The target is a tetratricopeptide repeat protein from an Acidobacteriota bacterium, possibly a single domain of it.

Target sequence: MSHEKHYEKGMEHFAEDQLELAIEELKQALEANPEFGDALHALTMCYYHHGDLDQALEYGKRFRDQEPSNPLAYTSLSMIYNAKGMVPEAEEMGAKAKSAEQSDGSEH

Starting nanobody, numbered sequentially along the chain like the target: QVQLVESGGGLVQAGDSLRLSCAASGRTSILGIMAWFRQAPGKEREFVAAIITYDGSTYYADSVRGRFTISKDNAKNTVNLRMNSLKSEDTAIYYCAAGFMFSWNQRGSADGYHYWGQGTQVTVSS

Structure prediction before any mutation:
Amino acid sequence: MSHEKHYEKGMEHFAEDQLELAIEELKQALEANPEFGDALHALTMCYYHHGDLDQALEYGKRFRDQEPSNPLAYTSLSMIYNAKGMVPEAEEMGAKAKSAEQSDGSEH
Amino acid sequence: QVQLVESGGGLVQAGDSLRLSCAASGRTSILGIMAWFRQAPGKEREFVAAIITYDGSTYYADSVRGRFTISKDNAKNTVNLRMNSLKSEDTAIYYCAAGFMFSWNQRGSADGYHYWGQGTQVTVSS
């Protein structure tokens, strides 16, 4: 099954609040394509909503490394750091998200 | 599941202002982005504006920038579109849409959104 098919299945599970099944499918997507930014972001958010904040942080950092100009990479990390009570780190990521939005420029 | 209900459409004259509202209900905690799209007769549905629910960041299509404002009422799970300086070209059915945070890379494409309202008609007469 292609990484895109695994991602689609993961999104169906996420929409139905089946976070453990979504995580399983998204991990399969990453096995097929380790640089799949959409799957990295979705997995980050799955772990965040599931409450596994250390796993969310791990995948959130991978998403940022894969897509360093994407504002959502920094917004995701800001959300995770806030949930962990790490306010200075969350504020730093919030500032980076705003800088990345200005650099993105594509959606005037 | 998530349900979106638009309201506030109507017939107005060019130059007028109008406010659209979209009420979200159901499992709204998973929604990371909300948006407005519009579809004029004979045209494809086009992006108007989007807002990120976490930090309130907004994005606009070039055709509406400076005239339209998207905003979120956190207490009511409601997203609004304030439309100023309306033109006849703004005549369309306006749709509320919602997606997950990870859909942001497709924020200007209808394919990036998972939930849709039924639409509200806005008609701008000359």

All structures and effects on binding described here are computational estimates that have not been tested by experiment.

I52V+F102H decreases predicted affinity relative to the starting nanobody, which remains the template, the best design so far and the basis for the next. In the template, I52 in CDR2 rests on target L72, and F102 in CDR3 lies against target M11, F14, H41, A42 and M45. The variant has no reliable pose. Valine shortens the reach toward L72 and histidine brings polarity to a largely hydrophobic patch, so either replacement could be responsible.

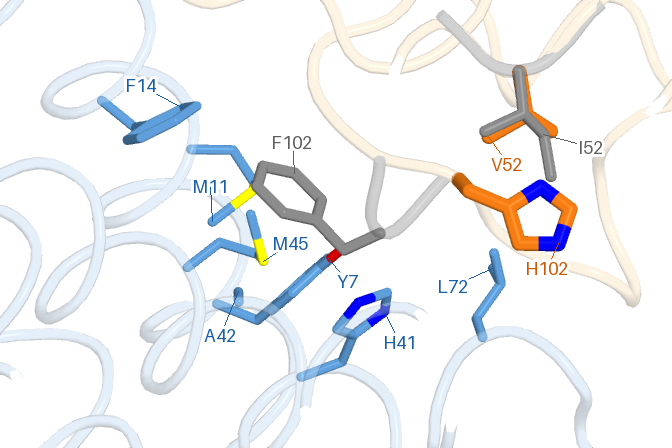
F102H and I52V are overlaid on the template pose near target M11, F14, M45 and L72, with old side chains gray, new ones orange and target residues blue. These views use one predicted model apiece and draw its polar contacts as dashes; a bond that most other predictions lack is treated as absent in the text.

D55I+Y115H leaves predicted affinity essentially unchanged and is not kept. In CDR2, isoleucine packs against target T75, which D55 only grazed, while position 115 in CDR3 gives up a marginal contact with target A15. Binder I30 and M101 also reach target H49 and S76, respectively, but the added packing brings no net benefit.

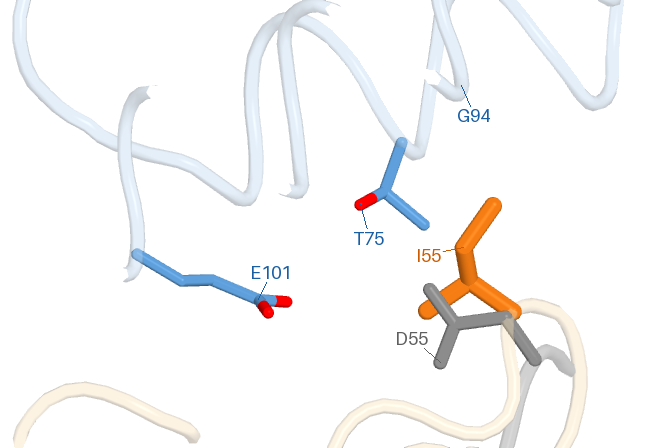
D55I is shown with target T75, G94 and E101.

Y54F+W104Y scores below the template and cannot be placed on the target with confidence. Y54 in CDR2 packs along target T75, S78 and M79 and hydrogen bonds to S78 and N82, while W104 in CDR3 covers target L72. Phenylalanine keeps the ring but lacks the hydroxyl, a plausible cost, although this pair does not separate it from the smaller ring at 104.

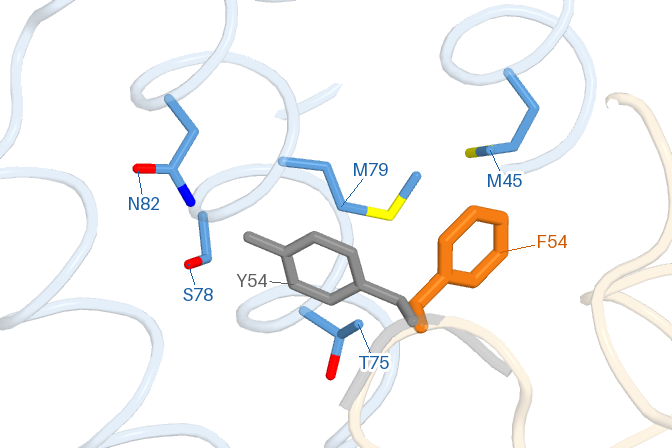
Y54F is shown with target T75, S78, M79 and N82.

S29N+R107H is predicted to diminish binding. S29 in CDR1 lies at the edge of the interface near target H49, whereas R107 in CDR3 forms a salt bridge with target D104. No dependable complex emerges, but histidine, shorter and mostly uncharged, would be a poor substitute in that ion pair.

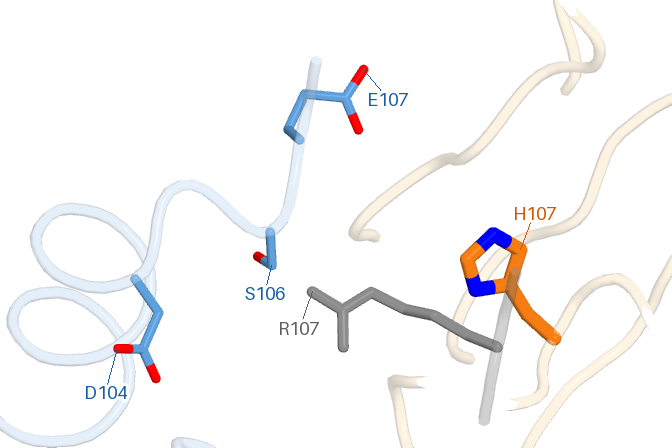
R107H is shown with target D104, S106 and E107.

With W104Y+H114R, predicted affinity increases sharply, and this design becomes the template. Where tryptophan packed only on target L72, tyrosine also meets N70, P71 and D104 and hydrogen bonds to the last of these. R114 in CDR3 reaches target A15, whereas histidine had no stable partner. Binder F102 gains a backbone hydrogen bond to target H41, although binder M101 leaves target M45 and binder N105 loses its bond to target N70.

Tyrosine appears suited to a site that offers both a nonpolar surface and a carboxylate, but the gain cannot be divided between the two replacements. Its success here does cast suspicion on Y54F in the earlier pairing.

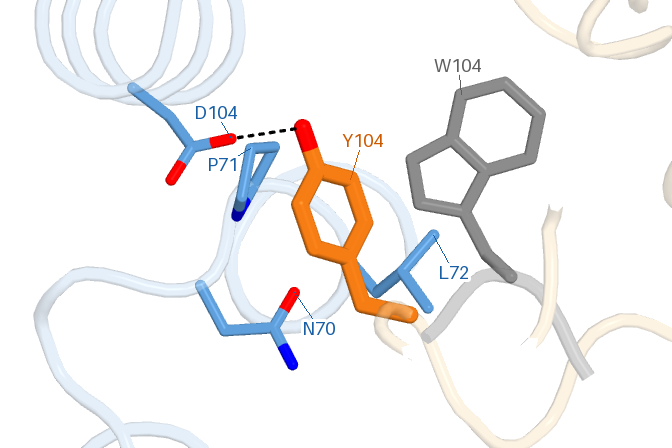
W104Y is shown with target N70, P71, L72 and D104.

R27H+F100L scores below the new template. In CDR1, H27 still touches target D17 but loses the salt bridge that arginine made. In CDR3, L100 keeps the contacts of phenylalanine with target F14 and A15 and adds M11. Binder I30 and R65 pick up contacts with target A15 and the E107 backbone, respectively, while binder F102 loses its bond to target H41. The lost polar interactions may outweigh these additions.

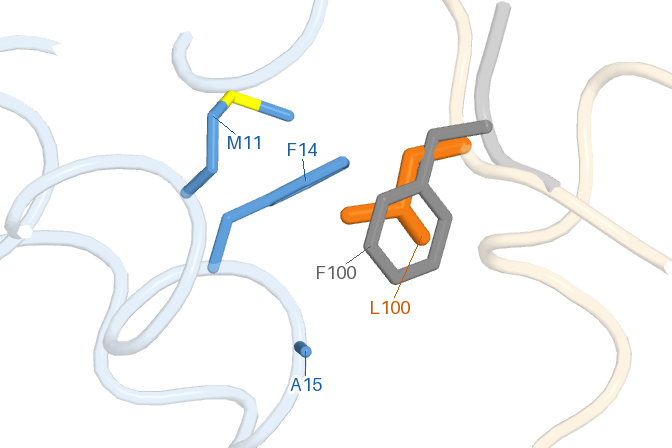
F100L is shown with target M11, F14 and A15.

F102N+Y104N causes a large decrease in predicted affinity, with no trustworthy pose. Both CDR3 rings give way to a small polar amide. Asparagine probably cannot cover target M11, F14 and M45 as F102 does, or span target P71, L72 and D104 as Y104 does.

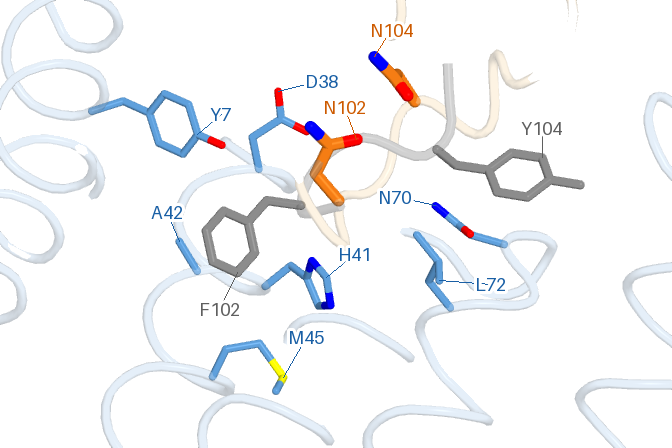
F102N and Y104N are shown with target H41, A42, M45, N70 and L72.

Y54M+F102Y also scores far below the template, and its binding mode is uncertain. Methionine cannot reproduce the hydrogen bonds from binder Y54 to target S78 and N82. Tyrosine at 102 preserves the ring but adds a hydroxyl that may be hard to accommodate in the nonpolar patch around target M11 and M45.

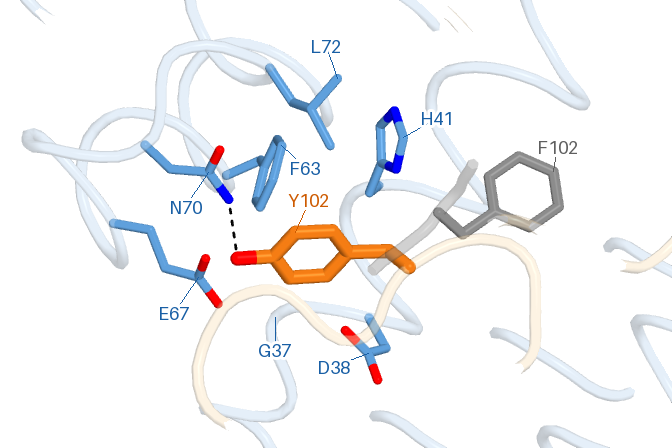
F102Y is shown with target D38, H41, N70 and L72.

Y59K+F102Y is predicted to diminish binding greatly. Y59 in CDR2 hydrogen bonds to target E101; lysine could in principle pair with that carboxylate, but no convincing complex is obtained. F102Y is common to this design and the previous one, which suggests that its hydroxyl is unwelcome without proving it.

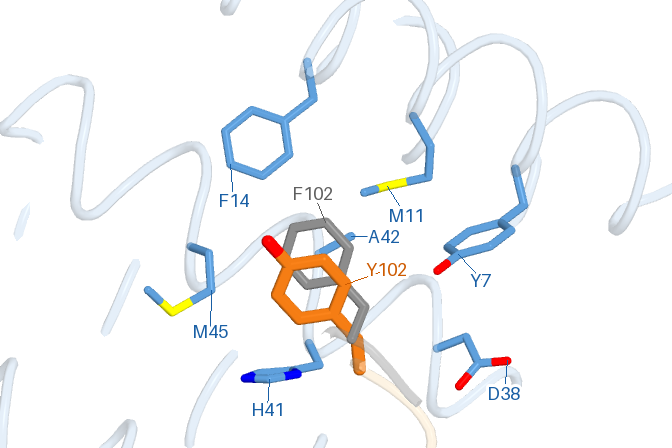
F102Y is shown with target M11, F14, H41, A42 and M45.

For Y59F+R114G, predicted affinity falls steeply and the pose is unresolved. Phenylalanine removes the hydroxyl that bonds to target E101. Glycine removes the side chain that rests on target A15 and may also loosen CDR3, so either change could account for the result.

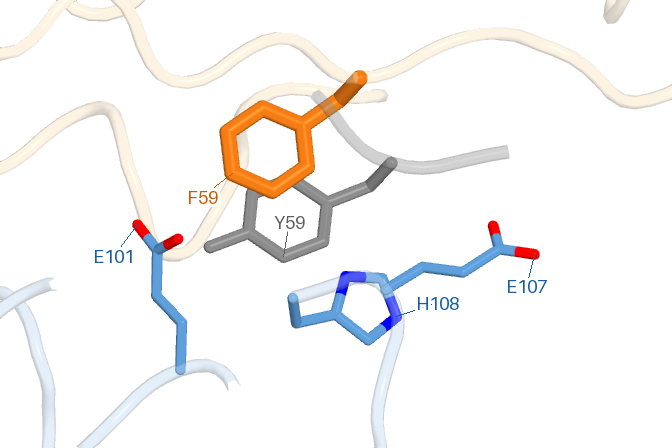
Y59F is shown with target E101, E107 and H108.

Y54M+Y59A scores well below the template and lacks a reliable pose. The pair strips both tyrosines from CDR2, and with them the capacity to hydrogen bond from these positions to target S78, N82 and E101. Since binder F102 is intact, the result suggests that the CDR2 side of the interface matters in its own right.

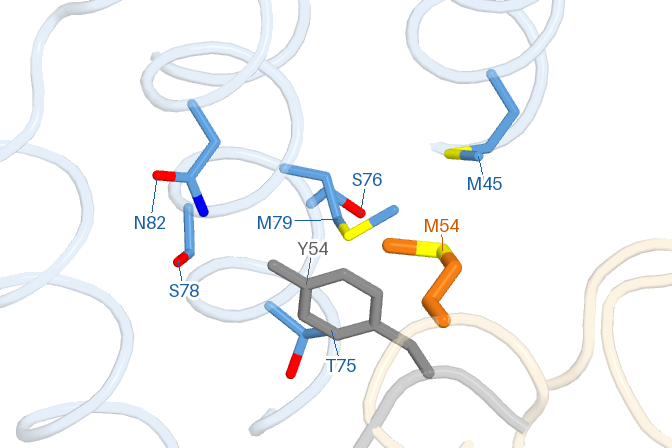
Y54M is shown with target T75, S78, M79 and N82.

F102I+S103F greatly decreases predicted affinity, again without a settled binding mode. Isoleucine is hydrophobic, but its branched shape may fit the surface around target F14 and M45 less well than a flat ring. Neighboring binder S103 only brushes target D38 and L72, and phenylalanine there could crowd the loop.

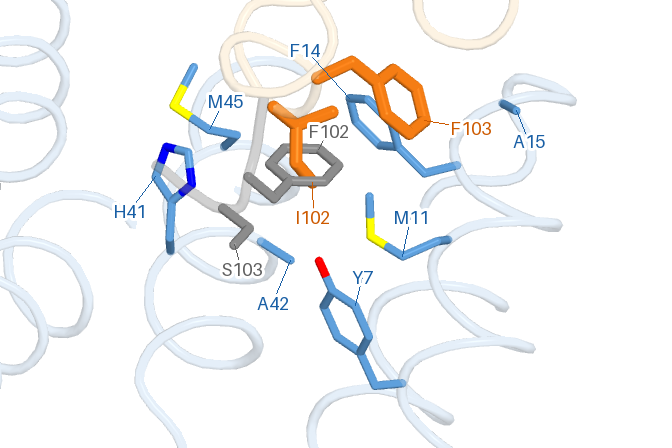
F102I and S103F are shown with target M11, F14, H41, A42 and M45.

M101W+Y104W is predicted to diminish binding. In CDR3, W101 trades the contact of methionine with target L72 for M45, T75 and M79. W104 still covers target P71 and L72 but loses N70 and the hydrogen bond to D104. The bond from binder F102 to target H41 and the salt bridge from binder R107 to target D104 also disappear. The larger rings seem to gain packing at the expense of polar interactions.

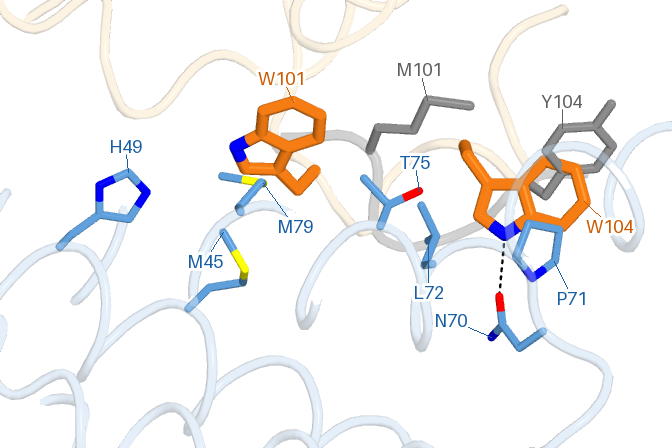
Y104W and M101W are shown with target M45, P71, L72, T75 and M79, with the old binder overlaid on the new pose.

Y54F+R107F scores far below the template and yields no credible pose. Phenylalanine can supply neither the hydroxyl that binder Y54 offers to target S78 and N82 nor the charge that binder R107 offers to target D104. Both positions appear to need more than hydrophobic bulk, though they are not tested separately.

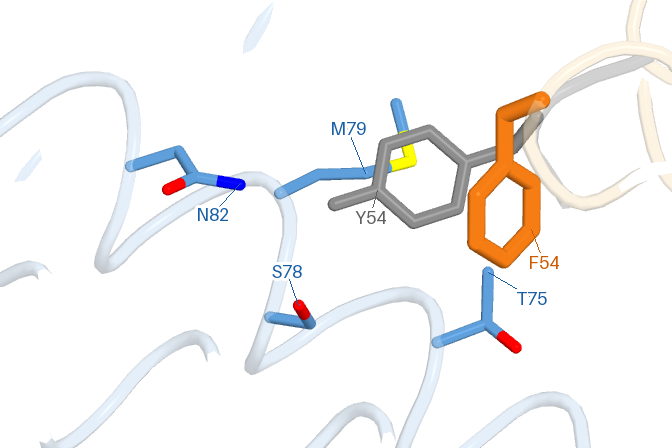
Y54F is overlaid on the template pose beside target T75, S78, M79 and N82.

With Y54E+S57W, predicted affinity decreases sharply, and the complex cannot be modeled with confidence. Glutamate replaces the ring lying on target M79 with a negative charge, against a target that is already acidic. Tryptophan puts a bulky group where the small hydroxyl of S57 in CDR2 bonds to target E101.

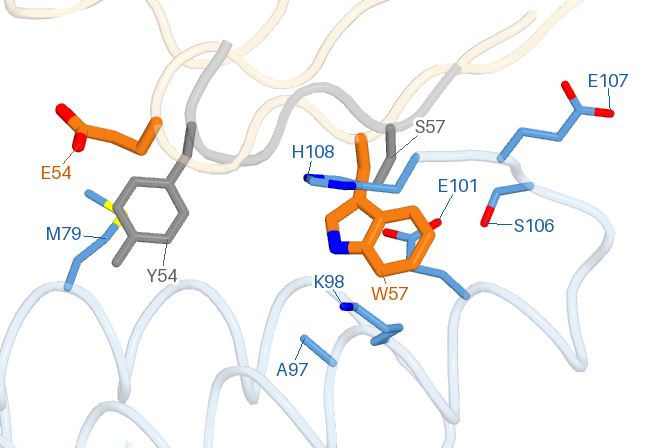
S57W and Y54E are shown with target M79, A97, K98 and E101.

F100L+Y104R is predicted to diminish binding substantially. L100 again touches target M11, F14 and A15. R104 forms a salt bridge with target D104 but gives up the packing of tyrosine on N70, P71 and L72. The pose shifts: binder M101 moves from target L72 to M11, A42 and M45, and binder F102 loses target M11 and F14. Charge pairing alone may not replace the ring at 104, although F100L, present in both lower-scoring designs that contain it with different partners, could share the cost.

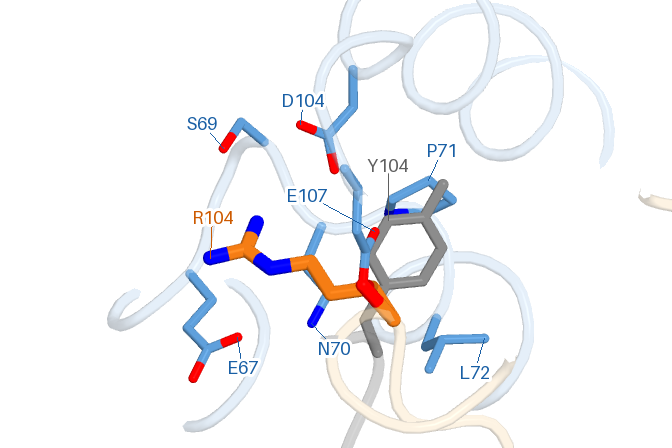
Y104R is shown with target N70, P71, L72 and D104.

M101L+Q106E is predicted to boost binding and becomes the template. L101 maintains the packing on target L72 and adds a backbone hydrogen bond to target H41, while binder F102 keeps its own bond to H41 but no longer packs against it. Position 106 in CDR3 has no persistent target contact as either glutamine or glutamate. The less flexible leucine may seat the loop better, but an indirect contribution from E106 cannot be excluded.

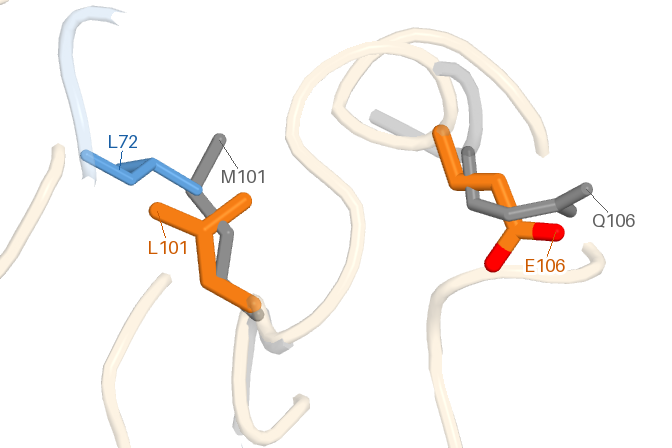
M101L and Q106E are shown with target L72.

I52L+F102L scores far below this template, with no well-defined pose. Binder I52 now makes only glancing contact with target L72, whereas binder F102 still lies on target M11, F14, A42 and M45. Loss of the ring is therefore the likelier cause, consistent with the other replacements at 102, although I52L could also distort CDR2.

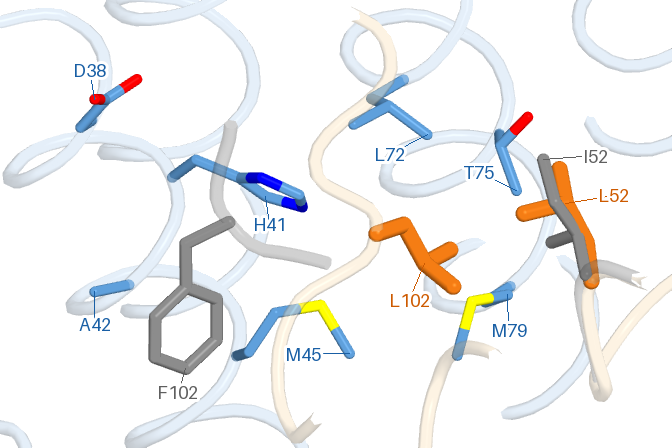
F102L and I52L are overlaid on the template pose near target H41, A42, M45 and L72.

D55S+T58Y increases predicted affinity, and both replacements are kept. In CDR2, Y58 packs on E107 and H108 at the target's C-terminus, where threonine only skimmed H108. S55 remains as peripheral to target T75 as aspartate was, and binder Y104 regains packing against target D104. The ring extends the interface, while removing a negative charge near an acidic target may also help.

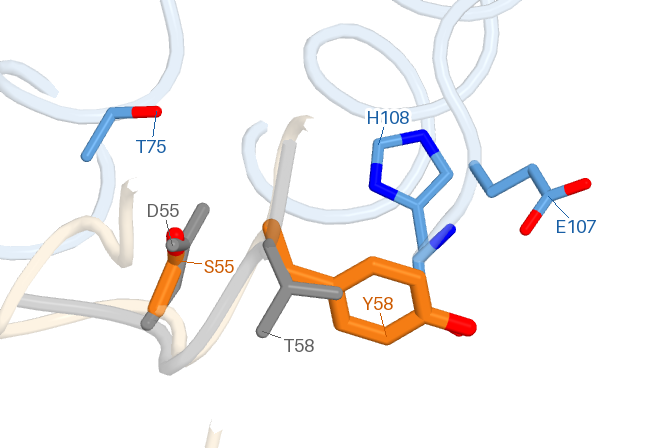
T58Y and D55S are shown with target T75, E107 and H108.

This last design is the best overall. It carries D55S+T58Y+M101L+Y104 in place of W104, together with Q106E+H114R, has a confidently modeled interface, and scores far above the starting nanobody.

Final sequence: QVQLVESGGGLVQAGDSLRLSCAASGRTSILGIMAWFRQAPGKEREFVAAIITYSGSYYYADSVRGRFTISKDNAKNTVNLRMNSLKSEDTAIYYCAAGFLFSYNERGSADGYRYWGQGTQVTVSS

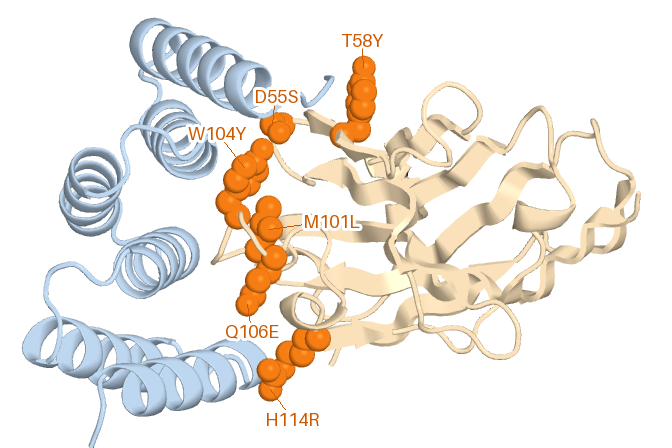
The final complex is shown with the target pale blue, the binder pale orange and side chains that differ from the start as orange spheres.

The predictions favor a binder with a hydrophobic CDR3 core surrounded by specific polar partners. F102 covers target M11, F14, A42 and M45 and bonds to H41 through its backbone, F100 lies on target F14 and A15, and L101 rests on target L72. Tyrosines suit the mixed surfaces: Y104 spans target P71, L72 and D104, Y54 packs on target S78 and M79 and bonds to N82, and Y58 reaches target E107 and H108. The hydroxyls of binder S57 and Y59 engage target E101, and binder R27, R107 and R114 form salt bridges in the final model with target D17, D104 and E12, respectively.

Because replacements come in pairs, individual assignments remain inferences. The predictions disfavor polar or aliphatic substitutes for binder F102, removal of the hydroxyls at 54 and 59, loss of the arginines, and tryptophan at 57 or at 101 and 104 together. Added packing is favored mainly when the existing hydrogen bonds and salt bridges survive.